The target is a bacterial Cupin 2 conserved barrel domain-containing protein.

Target sequence: MNKVFCLFIIFFSISCAKIEKDYILPEEVSPDVYKVLLENEDVKVLEVTFAPGQSDNMHDHGVMTFYAVKGGKLQATLTDGTVRENKAPDGFVGHRNTRTTHQMKNMSNDTVKVIIVEHKNIKPIKN

Starting 65-residue minibinder: SIEEFIKFLIELLKKDIEAAERILRKVFRALIRNAKDKEDKKELIKLYNKIMLALAKYAKKLKQQ

Here is the predicted structure of the unmutated complex.
């Protein structure tokens, strides 16, 4: 009984191991910025819209690919207090294979719009 | 104040900012997901973000010393 029960708990724990267990999802904490366009077993596609000067809340991404529909200047604040600014022209394509945790602000005077594809089945590499 | 709360939490965790961040994330993730009231959820998200940004600011100060 105890051995079988212990094996079942271990198997259940392994099956319930959640790669993104402690992720704070951007669409969950900033639904005014992030809209889910599509989600299946493989991908989550987000439409990201920042009004001029708009900030979101601290959140996580897994492995992602992104496309700037309308580019601009975005500021990222990281959990270690690093502040970075990135400029992206319209049509810019980027990819991140590491876990991303940040809070973003649109530093532009125009709307910034980005499409993010999160790759649900790719484990982020370590920074 | 939020800064005082962050200092207390870090002191309690022996200045382990990464452990404090992990604990805060797990607690707030659970609180936000289980909030039934929309306005309570919004206030939890605001508090979460404010605390996380304050912690990030404190982490930066420690690195510069």
């Amino acid at each position: 009984m105890n051995k079988v029960f212990c094996l079942f708990i271990i198997f259940f724990s392994i099956s319930c191991a959640k790669i993104e267990k402690d992720y704070i999802l951007p669409e969950e904490v900033s639904p005014d910025v992030y809209k889910v366009l599509l989600e299946n077993e493989d991908v989550k596609v987000l439409e990201v819209t920042f009004a001029p000067g708009q900030s979101d809340n601290m959140h996580d991404h897994g492995v992602m690919t992104f496309y700037a529909v309308k580019g601009g200047k975005l500021q990222a604040t990281l959990t270690d207090g690093t502040v970075r600014e990135n400029k992206a022209p319209d049509g810019f394509v980027g990819h991140r294979n590491t876990r991303t945790t940040h809070q973003m602000k649109n530093m532009s005077n125009d709307t910034v719009k980005v499409i993010i594809v999160e790759h649900k089945n790719i484990k982020p590499i370590k920074n | 104040s939020i800064e005082e709360f962050i200092k207390f939490l870090i002191e309690l965790l022996k200045k382990d900012i990464e452990a404090a961040e992990r604990i805060l994330r797990k607690v707030f993730r659970a609180l936000i997901r289980n909030a039934k009231d929309k306005e309570d959820k919004k206030e939890l998200i605001k508090l979460y973000n404010k605390i996380m940004l304050a912690l990030a600011k404190y982490a930066k100060k420690l690195k510069q010393q």

The site comprised target residues Lys21 to Leu25, helical Glu28 and Val29, and strands and loops carrying Asp56 to Met58, Asp60, Thr77 to Thr82, Arg99, Thr101 and Gln103. The binder met this rather acidic surface with helices 2 and 3. All structures and binding effects here were computed, not measured. Each step mutated the best design so far, called the reference.

## Step 1: Arg29→Phe, Arg33→Met, Asn49→Gln

With these mutations introduced, predicted affinity fell sharply. Binder Arg29 had hydrogen-bonded to the target backbone at Lys21 and Tyr23, Arg33 had paired with target Glu28, and Asn49 had bonded to target Asn57 and Met58. The variant could not be placed reliably, perhaps because several polar anchors changed together.

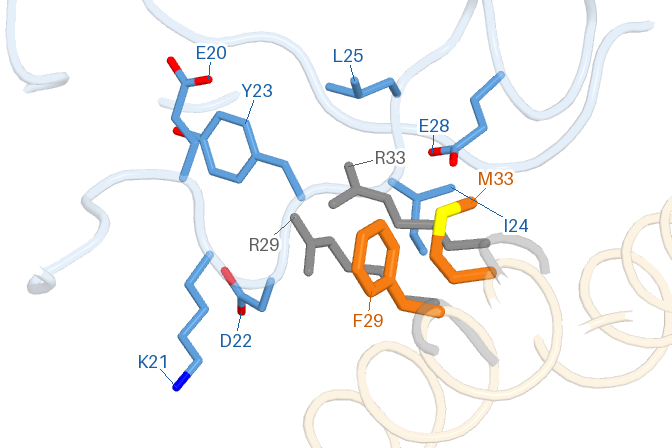
Arg29→Phe and Arg33→Met overlaid on the earlier pose near target Lys21, Tyr23 and Glu28, with old side chains gray, new ones orange and target residues blue. Here and below, any dashes link polar atoms that lie close in one sampled model; the text goes by what most predictions agree on, which may be fewer bonds.

## Step 2: Lys50→Glu, Lys63→Arg

Modelled binding showed a gain, and this variant became the reference. Binder position 63 traded a salt bridge with target Asp80 for a hydrogen bond to its backbone, while binder Glu21 and Arg25 gained bonds to target Thr79 and Thr101. Position 50 made no lasting contact either way.

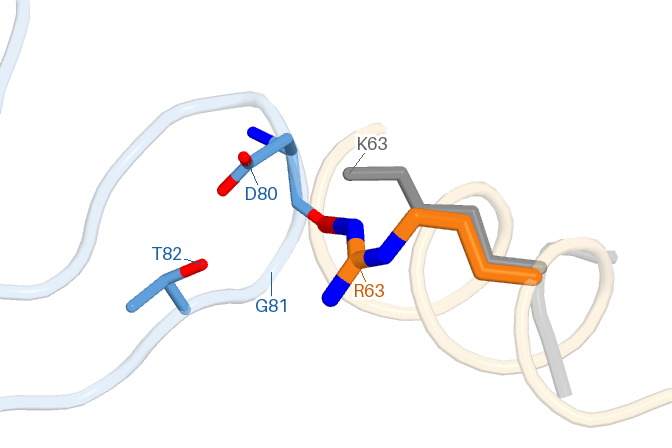
Lys63→Arg beside target Asp80, Gly81 and Thr82.

## Step 3: Glu21→Lys, Leu55→Glu

When these went into the binder, predicted affinity dropped steeply. Binder Glu21 had bonded to target Thr79, which lysine only grazed, and Glu55 lost leucine's faint contact there. Binder Arg25 also lost its links to target Asp60 and Thr101, suggesting that the altered charges disturbed neighbouring interactions.

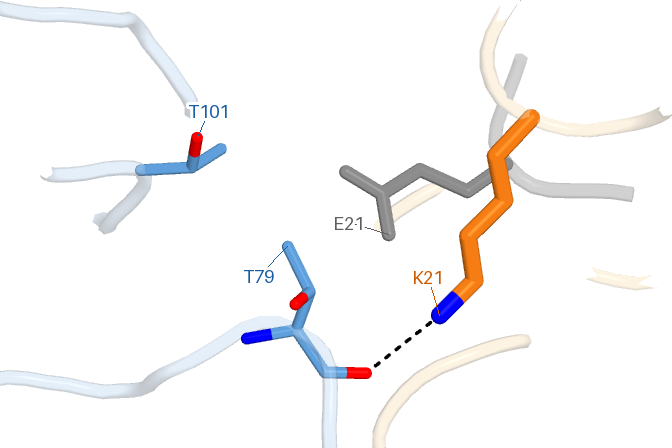
Glu21→Lys near target Thr79 and Thr101.

## Step 4: Ile17→Leu, Glu21→Val

As a result of this pair, predicted affinity was essentially neither gained nor lost, and the reference stayed. Binder Val21 gave up target Thr79, and position 17 still lacked steady contact. A salt bridge gained between binder Arg63 and target Asp80 may have compensated.

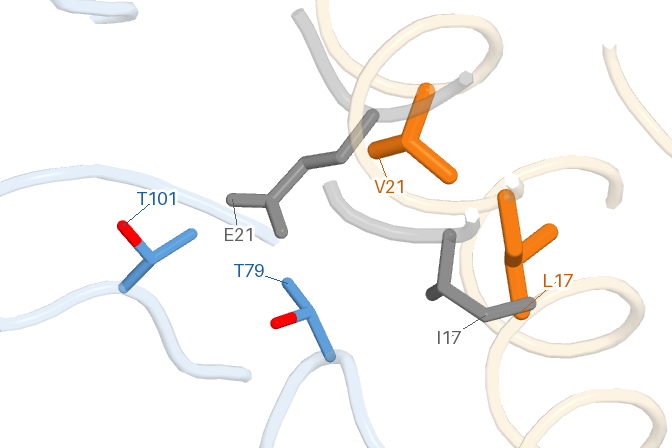
Glu21→Val and Ile17→Leu with target Thr79 and Thr101.

## Step 5: Ile17→Leu, Arg29→Lys, Ala30→Pro

Per the model, binding moved upward, and all three mutations were carried forward. Binder Leu17 now rested against target Asp80. Lys29 kept arginine's backbone bonds and added packing against target Tyr23, while Pro30 made no steady contact. Closer packing may explain the gain, though no mutation was tested alone.

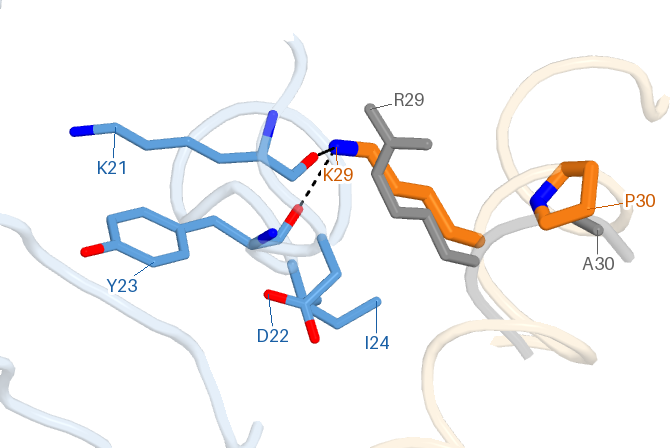
Arg29→Lys and Ala30→Pro near target Lys21 to Ile24.

## Step 6: Leu17→Ile, Ala59→Phe, Lys60→Arg

With these introduced, computed affinity fell. Binder Phe59 still lay against target Asp80, and Arg60 added a bond to the target's Gly81 backbone. However, Ile17 only brushed target Asp80, and binder Tyr48 lost its bond to target Met58, losses that may have outweighed the addition.

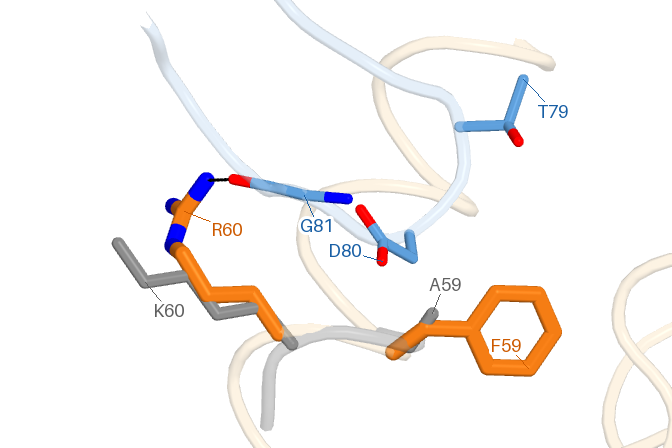
Lys60→Arg and Ala59→Phe beside target Thr79 to Gly81.

## Step 7: Leu53→Glu, Arg63→Phe

Predicted binding showed a large loss against the reference. Binder Glu53 replaced packing against target Gln103 with a hydrogen bond. Phe63 lost all of arginine's contacts with target Asp80, including the salt bridge. Both mutations made the binder more negative, which plausibly suited this acidic site poorly.

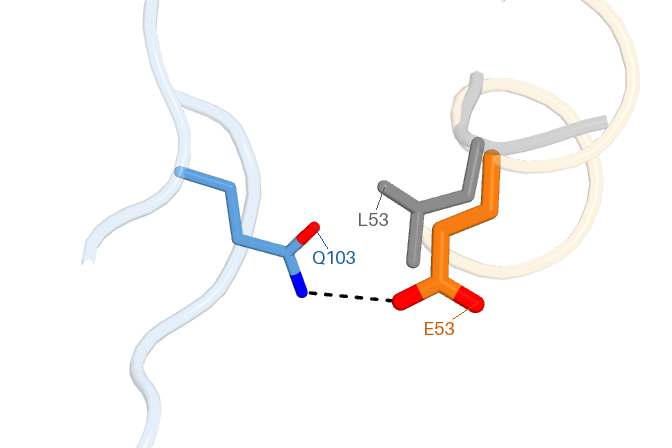
Leu53→Glu beside target Gln103, with the old binder overlaid on the new pose.

## Step 8: Leu17→Ala, Arg25→Phe, Arg63→Pro

Putting these into the binder greatly lowered expected affinity, and no dependable pose emerged. Binder Leu17 and Arg63 had both touched target Asp80, while Arg25 had paired with target Asp60. The replacements could form neither salt bridge, and proline may also have disturbed the end of helix 3.

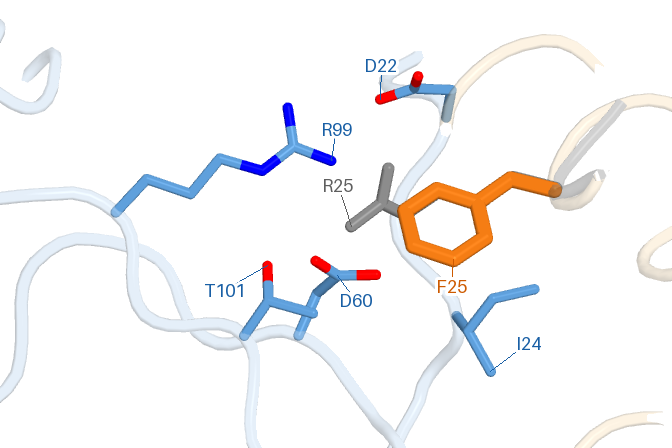
Arg25→Phe overlaid on the earlier pose near target Ile24, Asp60 and Arg99.

## Step 9: Tyr48→Phe, Leu53→Asn, Leu55→Phe

As a result of these mutations, much predicted affinity was lost. Binder Phe48 kept its packing against target Ile24 and Met58 but lacked the hydroxyl to bond with the latter's backbone. Asn53 exchanged packing for a hydrogen bond at target Gln103, and Phe55, like leucine, scarcely reached target Thr79. Either of the first two changes could have been costly.

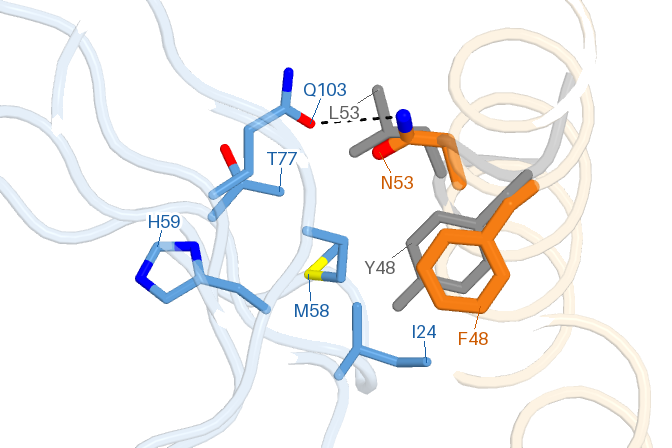
Tyr48→Phe and Leu53→Asn with target Ile24, Met58 and Gln103.

## Step 10: Arg22→Asn, Asn49→Met

Modelled binding moved far downward, leaving the pose uncertain. Binder Arg22 had only skimmed target Asp22, whereas Asn49 had hydrogen-bonded to target Asn57 and the Met58 backbone. Methionine cannot reproduce that amide's bonds, making it the likelier, though unproven, cause.

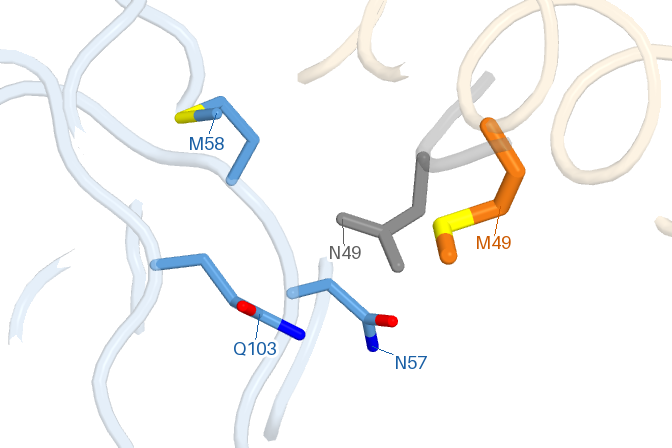
Asn49→Met overlaid on the earlier pose near target Asn57, Met58 and Gln103.

## Step 11: Asn49→Trp, Leu53→Asp

With this pair introduced, predicted affinity plunged, and the binder found no trustworthy placement. Tryptophan may have been too bulky where binder Asn49 had met target Asn57 and Met58, while aspartate put a charge where leucine had lain against target Gln103.

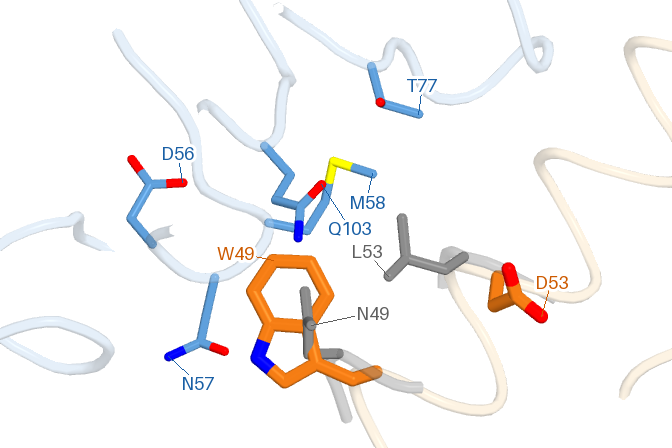
Asn49→Trp and Leu53→Asp overlaid on the earlier pose near target Asn57, Met58 and Gln103.

## Step 12: Glu21→Val, Arg25→Tyr

Computed binding showed a gain, making this variant the reference. Binder Val21 lost the hydrogen bond to target Thr79 but still leaned on it. Tyr25 kept contact with target Ile24 and bonded to Glu28. Binder Arg22 took over the old arginine's salt bridge to target Asp60, along with its closeness to target Arg99, which now paired with binder Glu18. This rearranged charge network may have supplied the benefit.

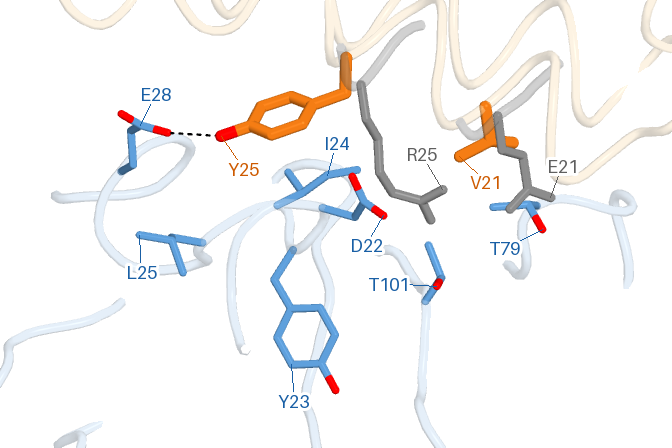
Arg25→Tyr and Glu21→Val with target Ile24, Glu28 and Thr79.

## Step 13: Glu18→Pro, Leu55→Ile

When these entered the binder, predicted affinity fell. Pro18 lost the salt bridge to target Arg99, and binder Arg22 released target Asp60 and Thr101, suggesting that these interactions supported one another. Binder position 55 remained marginal at target Thr79.

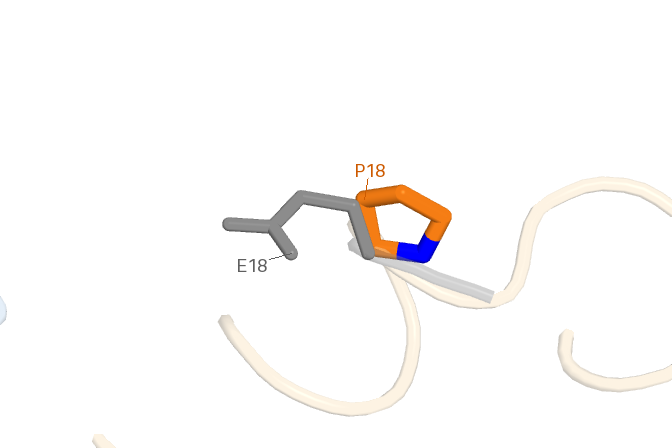
Glu18→Pro, with the old binder overlaid on the new pose and no target residue near enough to draw.

## Step 14: Lys29→Gln, Arg33→Ala

These mutations resulted in a loss of predicted affinity. Binder position 29 switched its hydrogen bond from the target's Lys21 backbone to Glu28, which binder Ala33 hardly reached. A neutral bond apparently did not make up for arginine's salt bridge there.

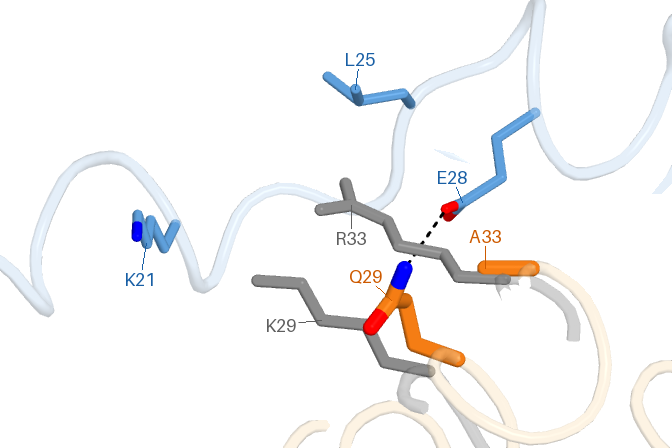
Lys29→Gln and Arg33→Ala near target Lys21, Leu25 and Glu28.

## Step 15: Arg22→Lys, Arg33→His, Leu55→Val

Per the model, binding moved downward. Binder Lys22 kept none of arginine's contacts with target Asp22, Asp60 and Thr101, hinting that charge alone was insufficient. His33 held target Glu28 by a hydrogen bond instead of a salt bridge, and position 55 stayed peripheral.

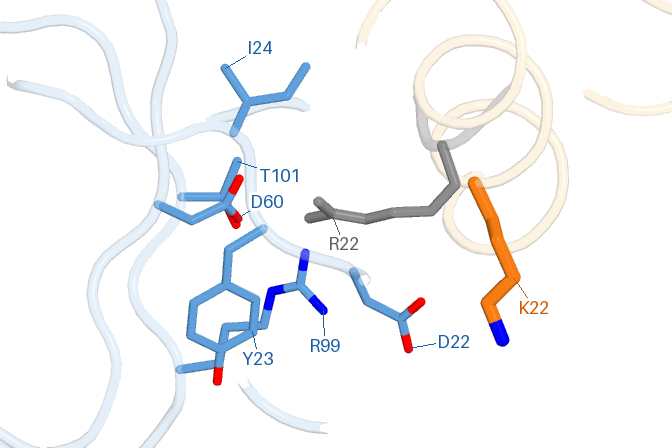
Arg22→Lys with target Asp22, Asp60, Arg99 and Thr101.

## Step 16: Met52→Tyr, Ala59→Phe

With both introduced, predicted affinity fell sharply. Binder Tyr52 reached target Asn57 as well as Met58, but Phe59 lost alanine's contact with target Asp80. The binder shifted, possibly to accommodate the rings, and its Glu18 parted from target Arg99.

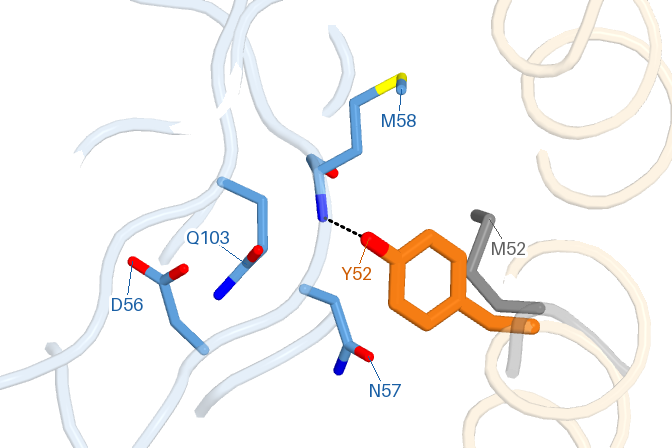
Met52→Tyr near target Asn57 and Met58, with the old binder overlaid on the new pose.

## Final design

The best design came from step 12 and was predicted to bind far better than the start. It carried Ile17→Leu, Glu21→Val, Arg25→Tyr, Arg29→Lys, Ala30→Pro, Lys50→Glu and Lys63→Arg.

Final sequence: SIEEFIKFLIELLKKDLEAAVRILYKVFKPLIRNAKDKEDKKELIKLYNEIMLALAKYAKKLRQQ

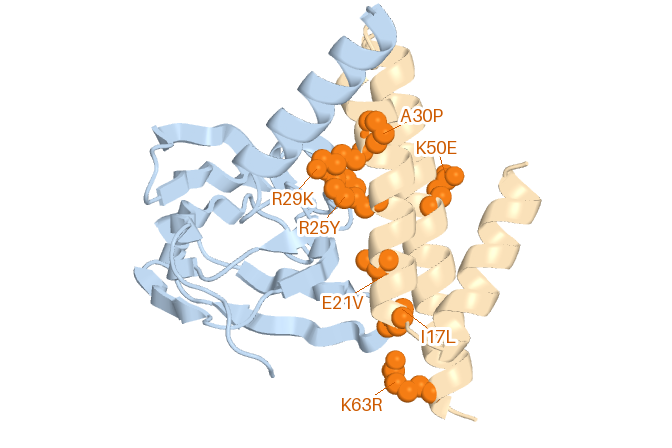
The final complex, with the target pale blue, the binder pale orange and side chains that differ from the start as orange spheres.

## What the predictions favored

On binder helix 2, the predictions favored complementary charges: Glu18 for target Arg99, Arg22 for target Asp60 and Arg33 for target Glu28. Alongside them, nonpolar Leu17 and Val21 covered target Thr79, Tyr25 spanned target Ile24 and Glu28, and Lys29 bonded to the target backbone.

On helix 3, they favored hydrogen-bonding Tyr48 and Asn49 with flexible Met52 around target Met58, nonpolar Leu53 against target Gln103, and small Ala59 with positive Arg63 at target Asp80.

They disfavored binders that replaced Asn49 or Arg33, made position 53 polar, put rings at 52 or 59, or removed the charge at 18 or 63. Because mutations always came in groups, these preferences for single positions remained inferences.